Interviewer: The target is a type II toxin-antitoxin system HicB family antitoxin from Enterobacteriaceae.

Target sequence: MKHLKYKGYLGTVEPDFENNILHGNLAFIRDLVTFEAETLADLEREFKTSVDLYLQSCVEDGKEPDAPFKGVFNVRLDPELGTGKRSH

Starting minibinder: GSVLIKRLIELDGKRYLVFAVKVERKDGTVAIAYVHLNLDKYGVPISSPEEAFRHVKVFEEEKKRLEKAAKYAERHGYKELAEVLREYLKELEQ

Modelled complex:
């Protein structure tokens, strides 16, 4: 089974024939990053965009990004992940 | 309870609304689930997460993308993520 590859991340591809759409997520990491598209070309584009946004979000949160294989031995996280409450 | 984080991120001149939701896994570990929406395709000015949130509320395509993410999460055993996304979608109806 082939994965999408970008910047060291792997992306899954799962077709949904009933709804004529493709789904994916970043594989082998603890964080969940999802994306979808109607074509394979668009799915690859959404995958790359999702990786770039995930990395930028981690920078803004001061969070070390998960990477494939690293999440297996990081099952206990001491600091709470960058959570924020709405100021309303 | 769950915590929803909303961020407006500019990447390559395009603005995205990024949702981060804290998710407790069955083995007791914690992960953050990220869902990204591209709002620049609608051609409206967006300068804050609150403004982006209003666009998600009124643009049915973006609400449907979140609904699909919740169904995807449930089908793949991410029960807690699906519940958080559905609760968020109910808040959008207000």
């Amino acid at each position: 089974m082939k994965h999408l590859k970008y910047k060291g991340y792997l992306g899954t591809v799962e077709p949904d024939f009933e709804n004529n759409i493709l789904h994916g997520n970043l594989a082998f990491i603890r964080d969940l990053v999802t994306f979808e598209a109607e074509t394979l070309a668009d799915l690859e584009r959404e995958f790359k965009t999702s990786v770039d946004l995930y990395l930028q979000s981690c920078v803004e949160d001061g969070k070390e990004p998960d990477a494939p294989f690293k999440g297996v031995f990081n099952v206990r996280l001491d600091p709470e992940l960058g959570t924020g409450k709405r100021s309303h | 309870g769950s915590v929803l984080i909303k961020r407006l991120i500019e990447l390559d001149g395009k603005r995205y609304l990024v949702f981060a939701v804290k998710v407790e896994r069955k083995d007791g570990t914690v992960a953050i689930a990220y869902v990204h929406l591209n709002l620049d395709k609608y051609g409206v000015p967006i300068s804050s997460p609150e403004e982006a949130f209003r666009h998600v509320k009124v643009f049915e395509e973006e609400k449907k993308r979140l609904e699909k993410a919740a169904k995807y999460a449930e089908r793949h055993g991410y029960k807690e993520l699906a519940e958080v996304l559905r609760e968020y979608l109910k808040e959008l109806e207000q």

Designer: All structures and binding effects here are computed, and none is measured.

Interviewer: The first candidate makes Ile32→Pro and Ala33→Ser in the binder's third strand. What happens?

Designer: Ile32 makes backbone hydrogen bonds to target Asp31 and Leu32 and touches Lys63, while Ala33 rests on target Leu32. The pair is predicted to be neutral, so the start remains the current lead. Proline, lacking a backbone NH, loses those bonds but touches target Asp31 and Lys63, and serine keeps alanine's contact. New polar contacts elsewhere may compensate.

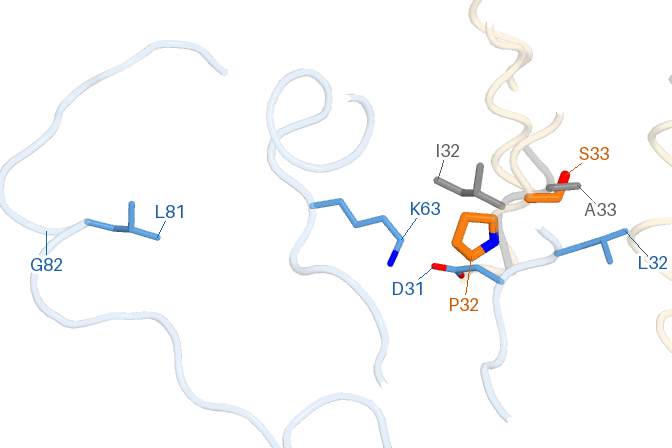
Ile32→Pro and Ala33→Ser near target Asp31, Leu32 and Lys63, with old side chains gray, new ones orange and target residues blue. Throughout, dashed lines are the polar contacts of just the one model drawn; the text follows the consensus of the predictions, so the two can differ.

Interviewer: What about Tyr34→Arg, with Ala69→Phe and Tyr72→Met in the second helix?

Designer: Tyr34 pairs its backbone with target Leu32 and Thr34 and lies against Asp31, Val33, Tyr54 and Ser57. Tyr72 touches target His23 and Thr34 and hydrogen-bonds to Asn25; Ala69 has no stable contact. Predicted affinity falls. No reliable pose emerges, so blaming the two lost rings is only a guess.

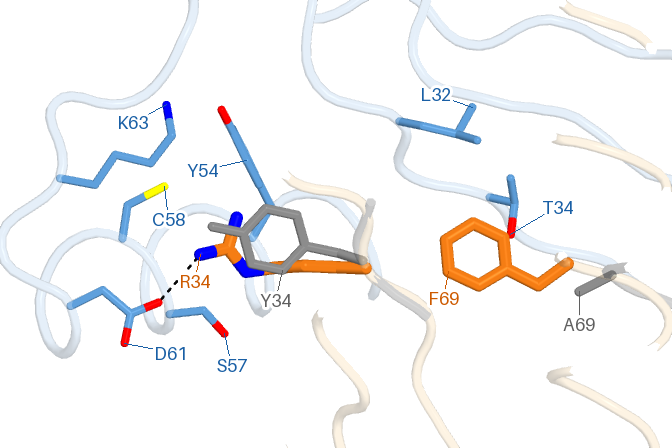
Tyr34→Arg and Ala69→Phe, with target Leu32, Thr34, Tyr54 and Ser57.

Interviewer: And Leu4→Asp, Tyr16→Phe and Arg25→Trp?

Designer: In the second strand, Tyr16 lies on target Thr49 and Leu53, and Arg25 bonds to the backbone of target Arg30. Leu4, in the first, has no lasting contact. Predicted affinity holds level. Trp25 loses the bond and Asp4 engages nothing, but Phe16 keeps both contacts, suggesting that the hydroxyl is dispensable.

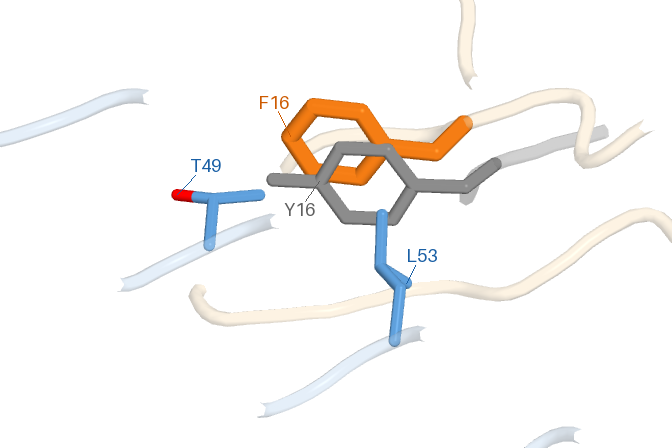
Tyr16→Phe beside target Thr49 and Leu53.

Interviewer: How does Tyr16→Val fare on that same helical patch?

Designer: It is expected to be a weaker binder. Its placement is uncertain, but valine may be too short to cover target Thr49 and Leu53 as a ring does.

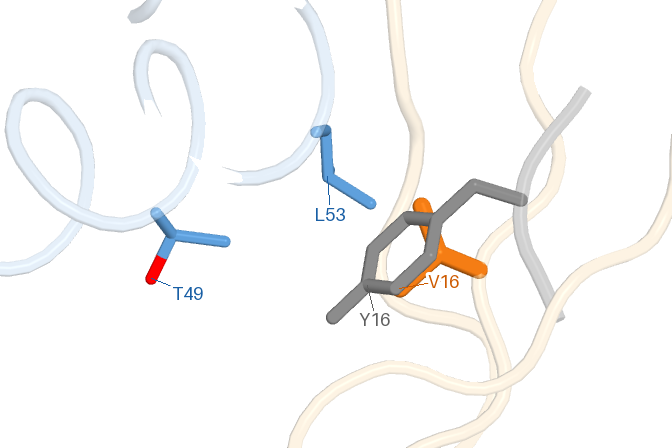
Tyr16→Val beside target Thr49 and Leu53.

Interviewer: Then Tyr16→Gln with Leu81→Ile?

Designer: This replaces the same ring, plus a third-helix leucine that grazes target Leu32. The candidate is far inferior by the score, with no dependable pose. Polar glutamine probably suits target Leu53 poorly, though Ile81 may share the blame.

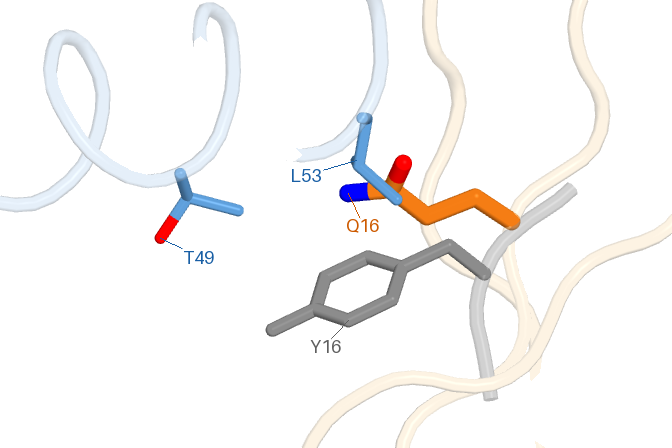
Tyr16→Gln, laid onto the earlier design's pose, with target Thr49 and Leu53.

Interviewer: And Tyr16→Ser alone?

Designer: Trading the ring over target Thr49 and Leu53 for serine is predicted to be deleterious. The geometry is again unresolved, but the substitutions together suggest that this position needs a broad aromatic surface.

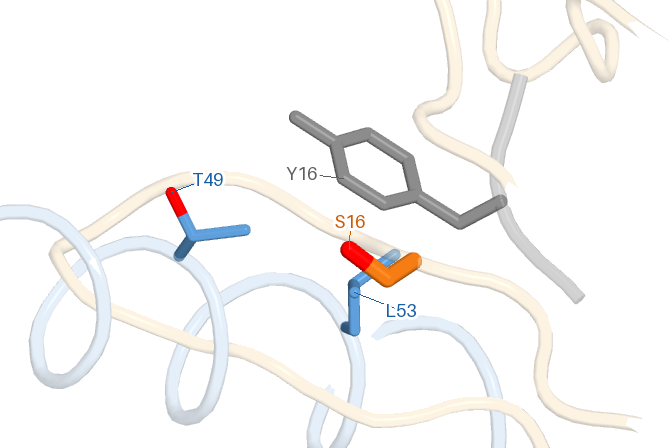
Tyr16→Ser, laid onto the earlier design's pose, with target Thr49 and Leu53.

Interviewer: What does Leu11→Phe do in the first strand?

Designer: Leu11 sits against target Asp52 and Leu53. The mutation is predicted to be neutral and is not kept. Phenylalanine touches target Thr49 and Asp52, apparently exchanging one part of the helix for another.

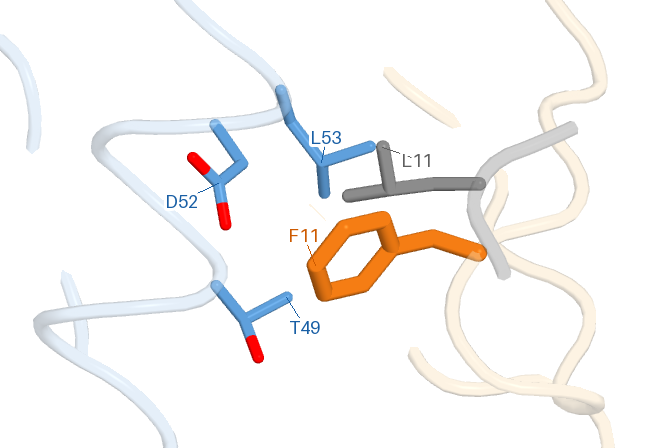
Leu11→Phe with target Thr49, Asp52 and Leu53.

Interviewer: What about Ala73→Tyr in the second helix?

Designer: Ala73 has no stable contact with the target. Predicted affinity rises sharply, and this becomes the current lead. Tyr73 lies against target Thr34 and hydrogen-bonds to it, probably filling space that alanine leaves empty. The pose also shifts: binder Ile5, Arg7 and Lys68 gain contacts with target Asp61, Glu60 and Asn19 respectively, while binder Ile32 and Tyr34 lose some of theirs.

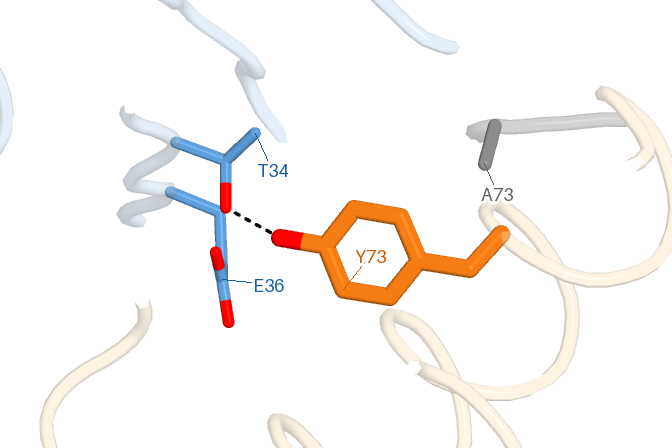
Ala73→Tyr with target Thr34 and Glu36.

Interviewer: With Tyr73 carried forward, how does Tyr78→Ile fare?

Designer: Tyr78 reaches from a loop onto target Leu32. The candidate is inferior by the score. Isoleucine still touches that leucine, so the contacts do not explain the loss, although a ring may cover it better.

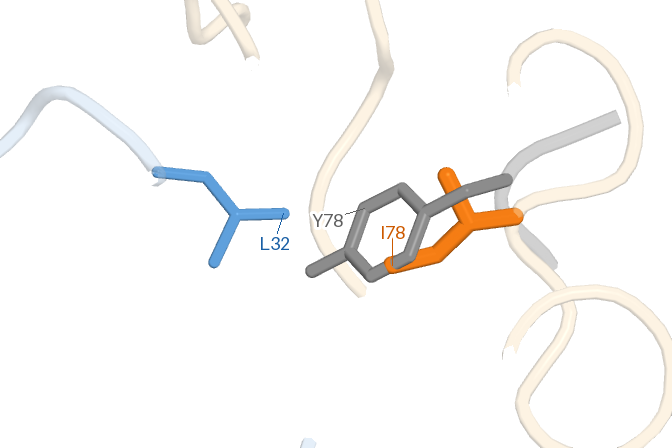
Tyr78→Ile beside target Leu32.

Interviewer: And Ile9→Met with Lys68→Arg?

Designer: Ile9, in the first strand, meets target Leu53, Gln56 and Ser57. Lys68, in the second helix, touches target Asn19 and Ile21 and bonds to the former's backbone. This is expected to be a much stronger binder and becomes the current lead. Met9 lies on target Leu53 and Gln56, and Arg68 forms a salt bridge with target Glu36. Arginine's broad charged group suits a carboxylate and flexible methionine may fit the helix, but their contributions cannot be separated.

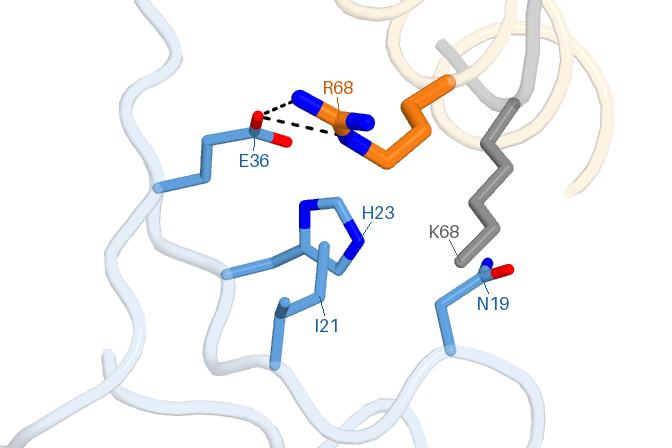
Lys68→Arg, the old binder laid onto the new pose, with target Asn19, Ile21, His23 and Glu36.

Interviewer: What about Val35→Ile and Leu37→Val in the third strand?

Designer: Val35 only brushes target Thr34, and Leu37 has no lasting contact. Predicted affinity falls. The contacts are unchanged and offer no explanation; the binder's internal packing might suffer.

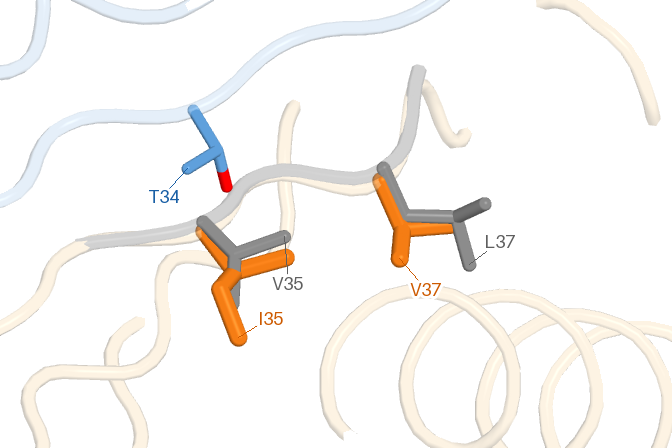
Val35→Ile and Leu37→Val with target Thr34.

Interviewer: How about Arg7→Asn with Arg65→Tyr?

Designer: Both arginines form salt bridges, Arg7 from the first strand to target Glu60 and Asp61, and Arg65 from the second helix to target Glu36. The pair is predicted to be strongly deleterious. Asn7 loses contact, while Tyr65 touches Glu36 without pairing its charge. Removing positive charge from two acidic patches is the likely cost.

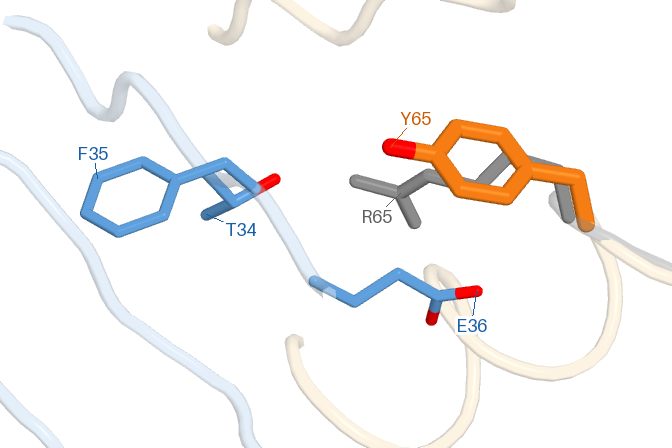
Arg65→Tyr with target Thr34, Phe35 and Glu36.

Interviewer: And the binder's Phe53→Trp and Glu60→Leu?

Designer: They sit in its first and second helices, neither in stable contact with the target. The result is expected to be a weaker binder. Neither replacement engages the target, so the interface gives no reason.

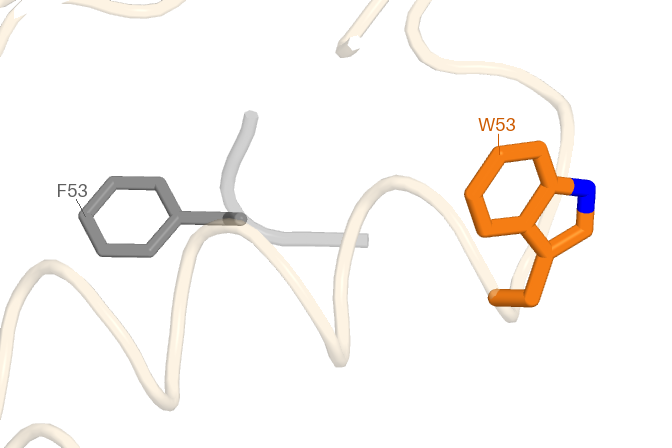
Phe53→Trp, the old binder laid onto the new pose, with no target residue close enough to draw.

Interviewer: What do Ala20→Ile, Val35→Ile and Arg65→Met do together?

Designer: Ala20, in the second strand, has no lasting contact, Val35 grazes target Thr34, and Arg65 pairs with target Glu36. The candidate is superior by the score and becomes the current lead. The new side chains touch only lightly: Ile20 at target Ser57 and Asp61, Ile35 at Thr34, and Met65 at Glu36. Elsewhere, binder His36 gains a hydrogen bond to target Ser50, and Arg68 and Tyr73 settle against target Ile21 and Thr34. Better overall seating may be the reason, and Arg65's salt bridge appears dispensable here.

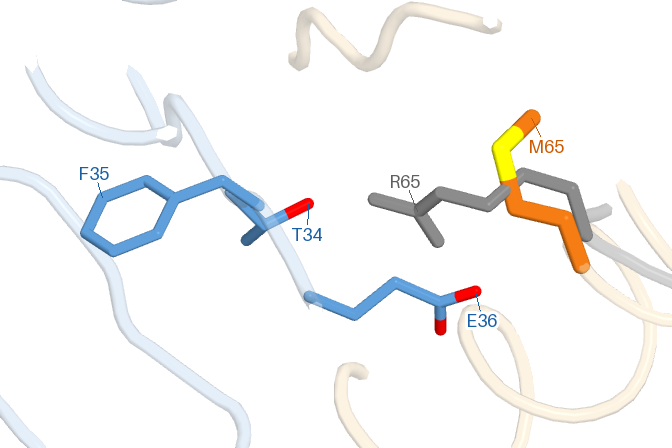
Arg65→Met with target Thr34, Phe35 and Glu36.

Interviewer: What about Leu11→Arg, Tyr72→Gln and Leu81→Arg?

Designer: Leu11 covers target Asp52 and Leu53, Tyr72 meets target His23, Thr34 and Asn25, and Leu81 brushes target Leu32. Predicted affinity falls. Arg11 bonds to target Thr49 and forms a salt bridge with Asp52 but leaves Leu53. Gln72 keeps target His23 and bonds to Asp16, while Arg81 skims target Arg30 and Leu32. The added polar contacts may not repay the lost hydrophobic cover.

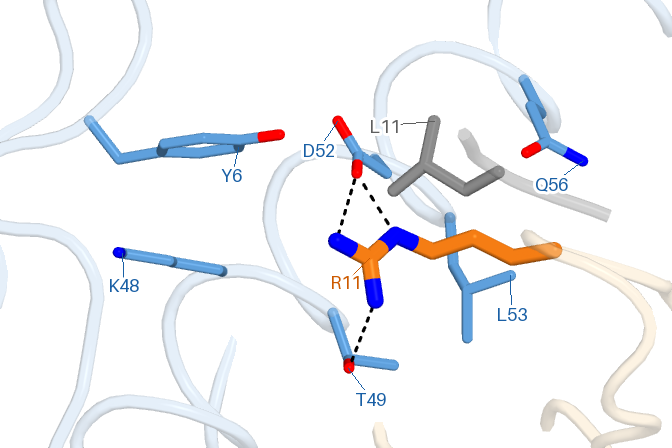
Leu11→Arg with target Thr49, Asp52, Leu53 and their neighbours.

Interviewer: And Leu11→Met with Tyr72→Phe?

Designer: Starting from those same contacts, the pair is predicted to be neutral and is not kept. Met11 preserves leucine's contacts, and Phe72 lies across target Glu14, His23, Asn25 and Thr34. The ring seems to matter more than its hydrogen bond.

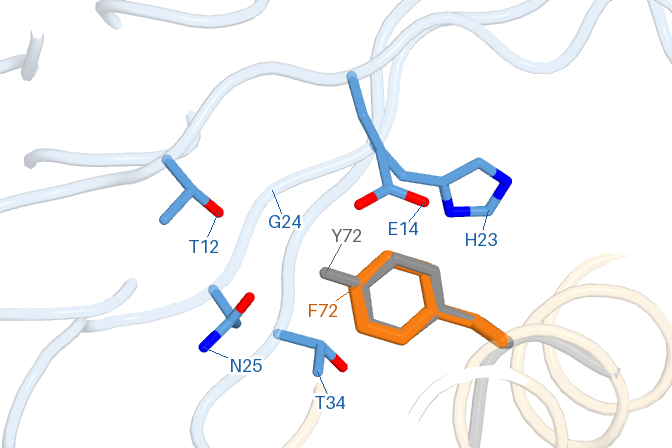
Tyr72→Phe with target Glu14, His23, Asn25 and Thr34.

Interviewer: How does His76→Asp fare?

Designer: His76, in the second helix, hydrogen-bonds to target Glu14. Predicted affinity is about the same, so the current lead stays. Asp76 loses contact, and binder Tyr72 switches its hydrogen bond from target Asn25 to Asp16. The histidine's bond probably contributes little.

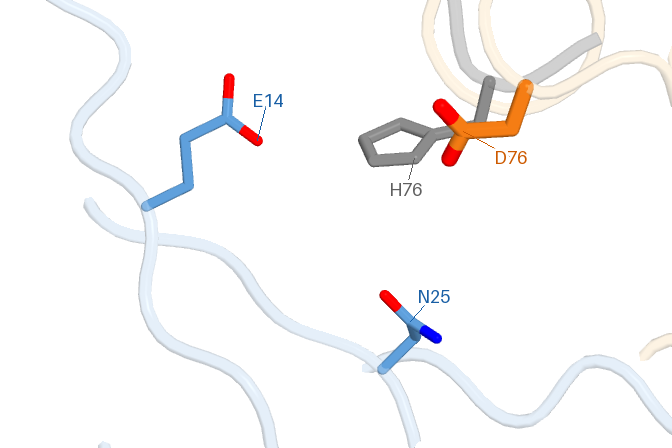
His76→Asp with target Glu14 and Asn25.

Interviewer: What about Ala33→Leu, Arg68→Met and Tyr78→Asn?

Designer: Ala33 and Tyr78 both rest on target Leu32, while Arg68 touches target Asn19 and Ile21 and pairs with Glu36. This is expected to be a much weaker binder. Leu33 keeps its contact, Asn78 loses its own, and Met68 meets target Ile21 and His23 with no salt bridge. The missing charge and ring could both matter.

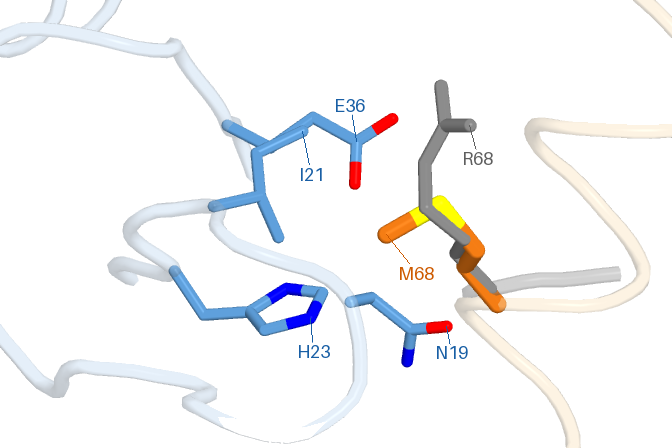
Arg68→Met with target Asn19, Ile21, His23 and Glu36.

Interviewer: And Leu11→Arg, His36→Leu and Tyr78→Lys?

Designer: Leu11 covers target Asp52 and Leu53, and Tyr78 covers target Leu32. His36, in the third strand, hydrogen-bonds to target Glu46 and Ser50 and touches Thr49, Ser50 and Leu53. The combination is predicted to be deleterious. Leu36 keeps the packing without the bonds, and Lys78 still reaches target Leu32. Arg11 pairs with target Asp52 and retains Leu53, but approaches the target's positive Lys7. Lost bonds, repulsion or the lost ring may each contribute.

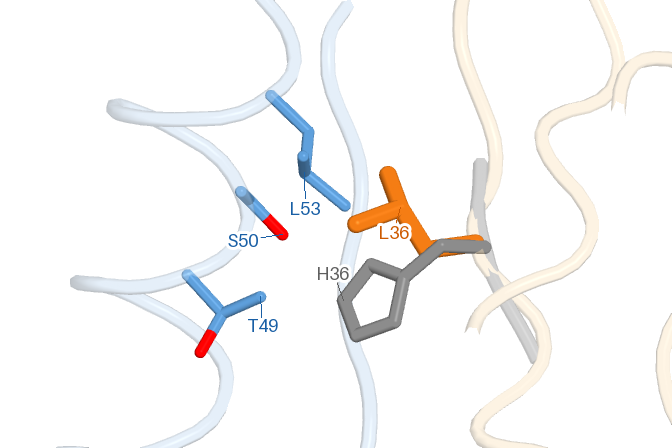
His36→Leu, the old binder laid onto the new pose, with target Thr49, Ser50 and Leu53.

Interviewer: Which candidate is best overall?

Designer: The one carrying Ile9→Met, Ala20→Ile, Val35→Ile, Arg65→Met, Lys68→Arg and Ala73→Tyr. It is expected to be a much stronger binder than the start, and its interface is predicted with confidence.

Final sequence: GSVLIKRLMELDGKRYLVFIVKVERKDGTVAIAYIHLNLDKYGVPISSPEEAFRHVKVFEEEKKMLERAAKYYERHGYKELAEVLREYLKELEQ

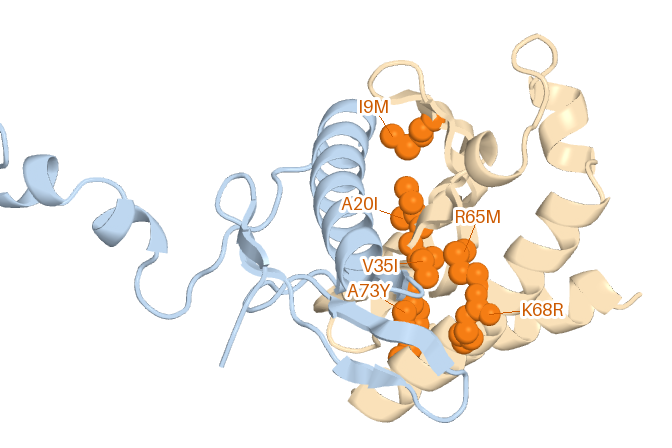
The whole final complex, with the target pale blue, the binder pale orange and side chains that differ from the start as orange spheres.

Interviewer: So what does this target want from a binder?

Designer: The predictions favor a strand that pairs with the backbone of target Leu32 and Thr34, as binder Ile32 and Tyr34 do, flanked by hydrophobic and aromatic side chains. Over target Thr49 and Leu53, they favor a ring at binder position 16, nonpolar residues at 9 and 11, and probably a hydrogen-bonding histidine at 36. Over the target's strands, tyrosine at binder position 73 is the clearest single gain, tyrosine beats isoleucine at 78, and either tyrosine or phenylalanine serves at 72.

They also favor arginine at binder position 7, facing target Glu60 and Asp61, and at 68, facing target Glu36, though that evidence comes from combined mutations. They disfavor small or polar replacements for the ring at 16, and giving up hydrophobic cover merely to add a polar contact.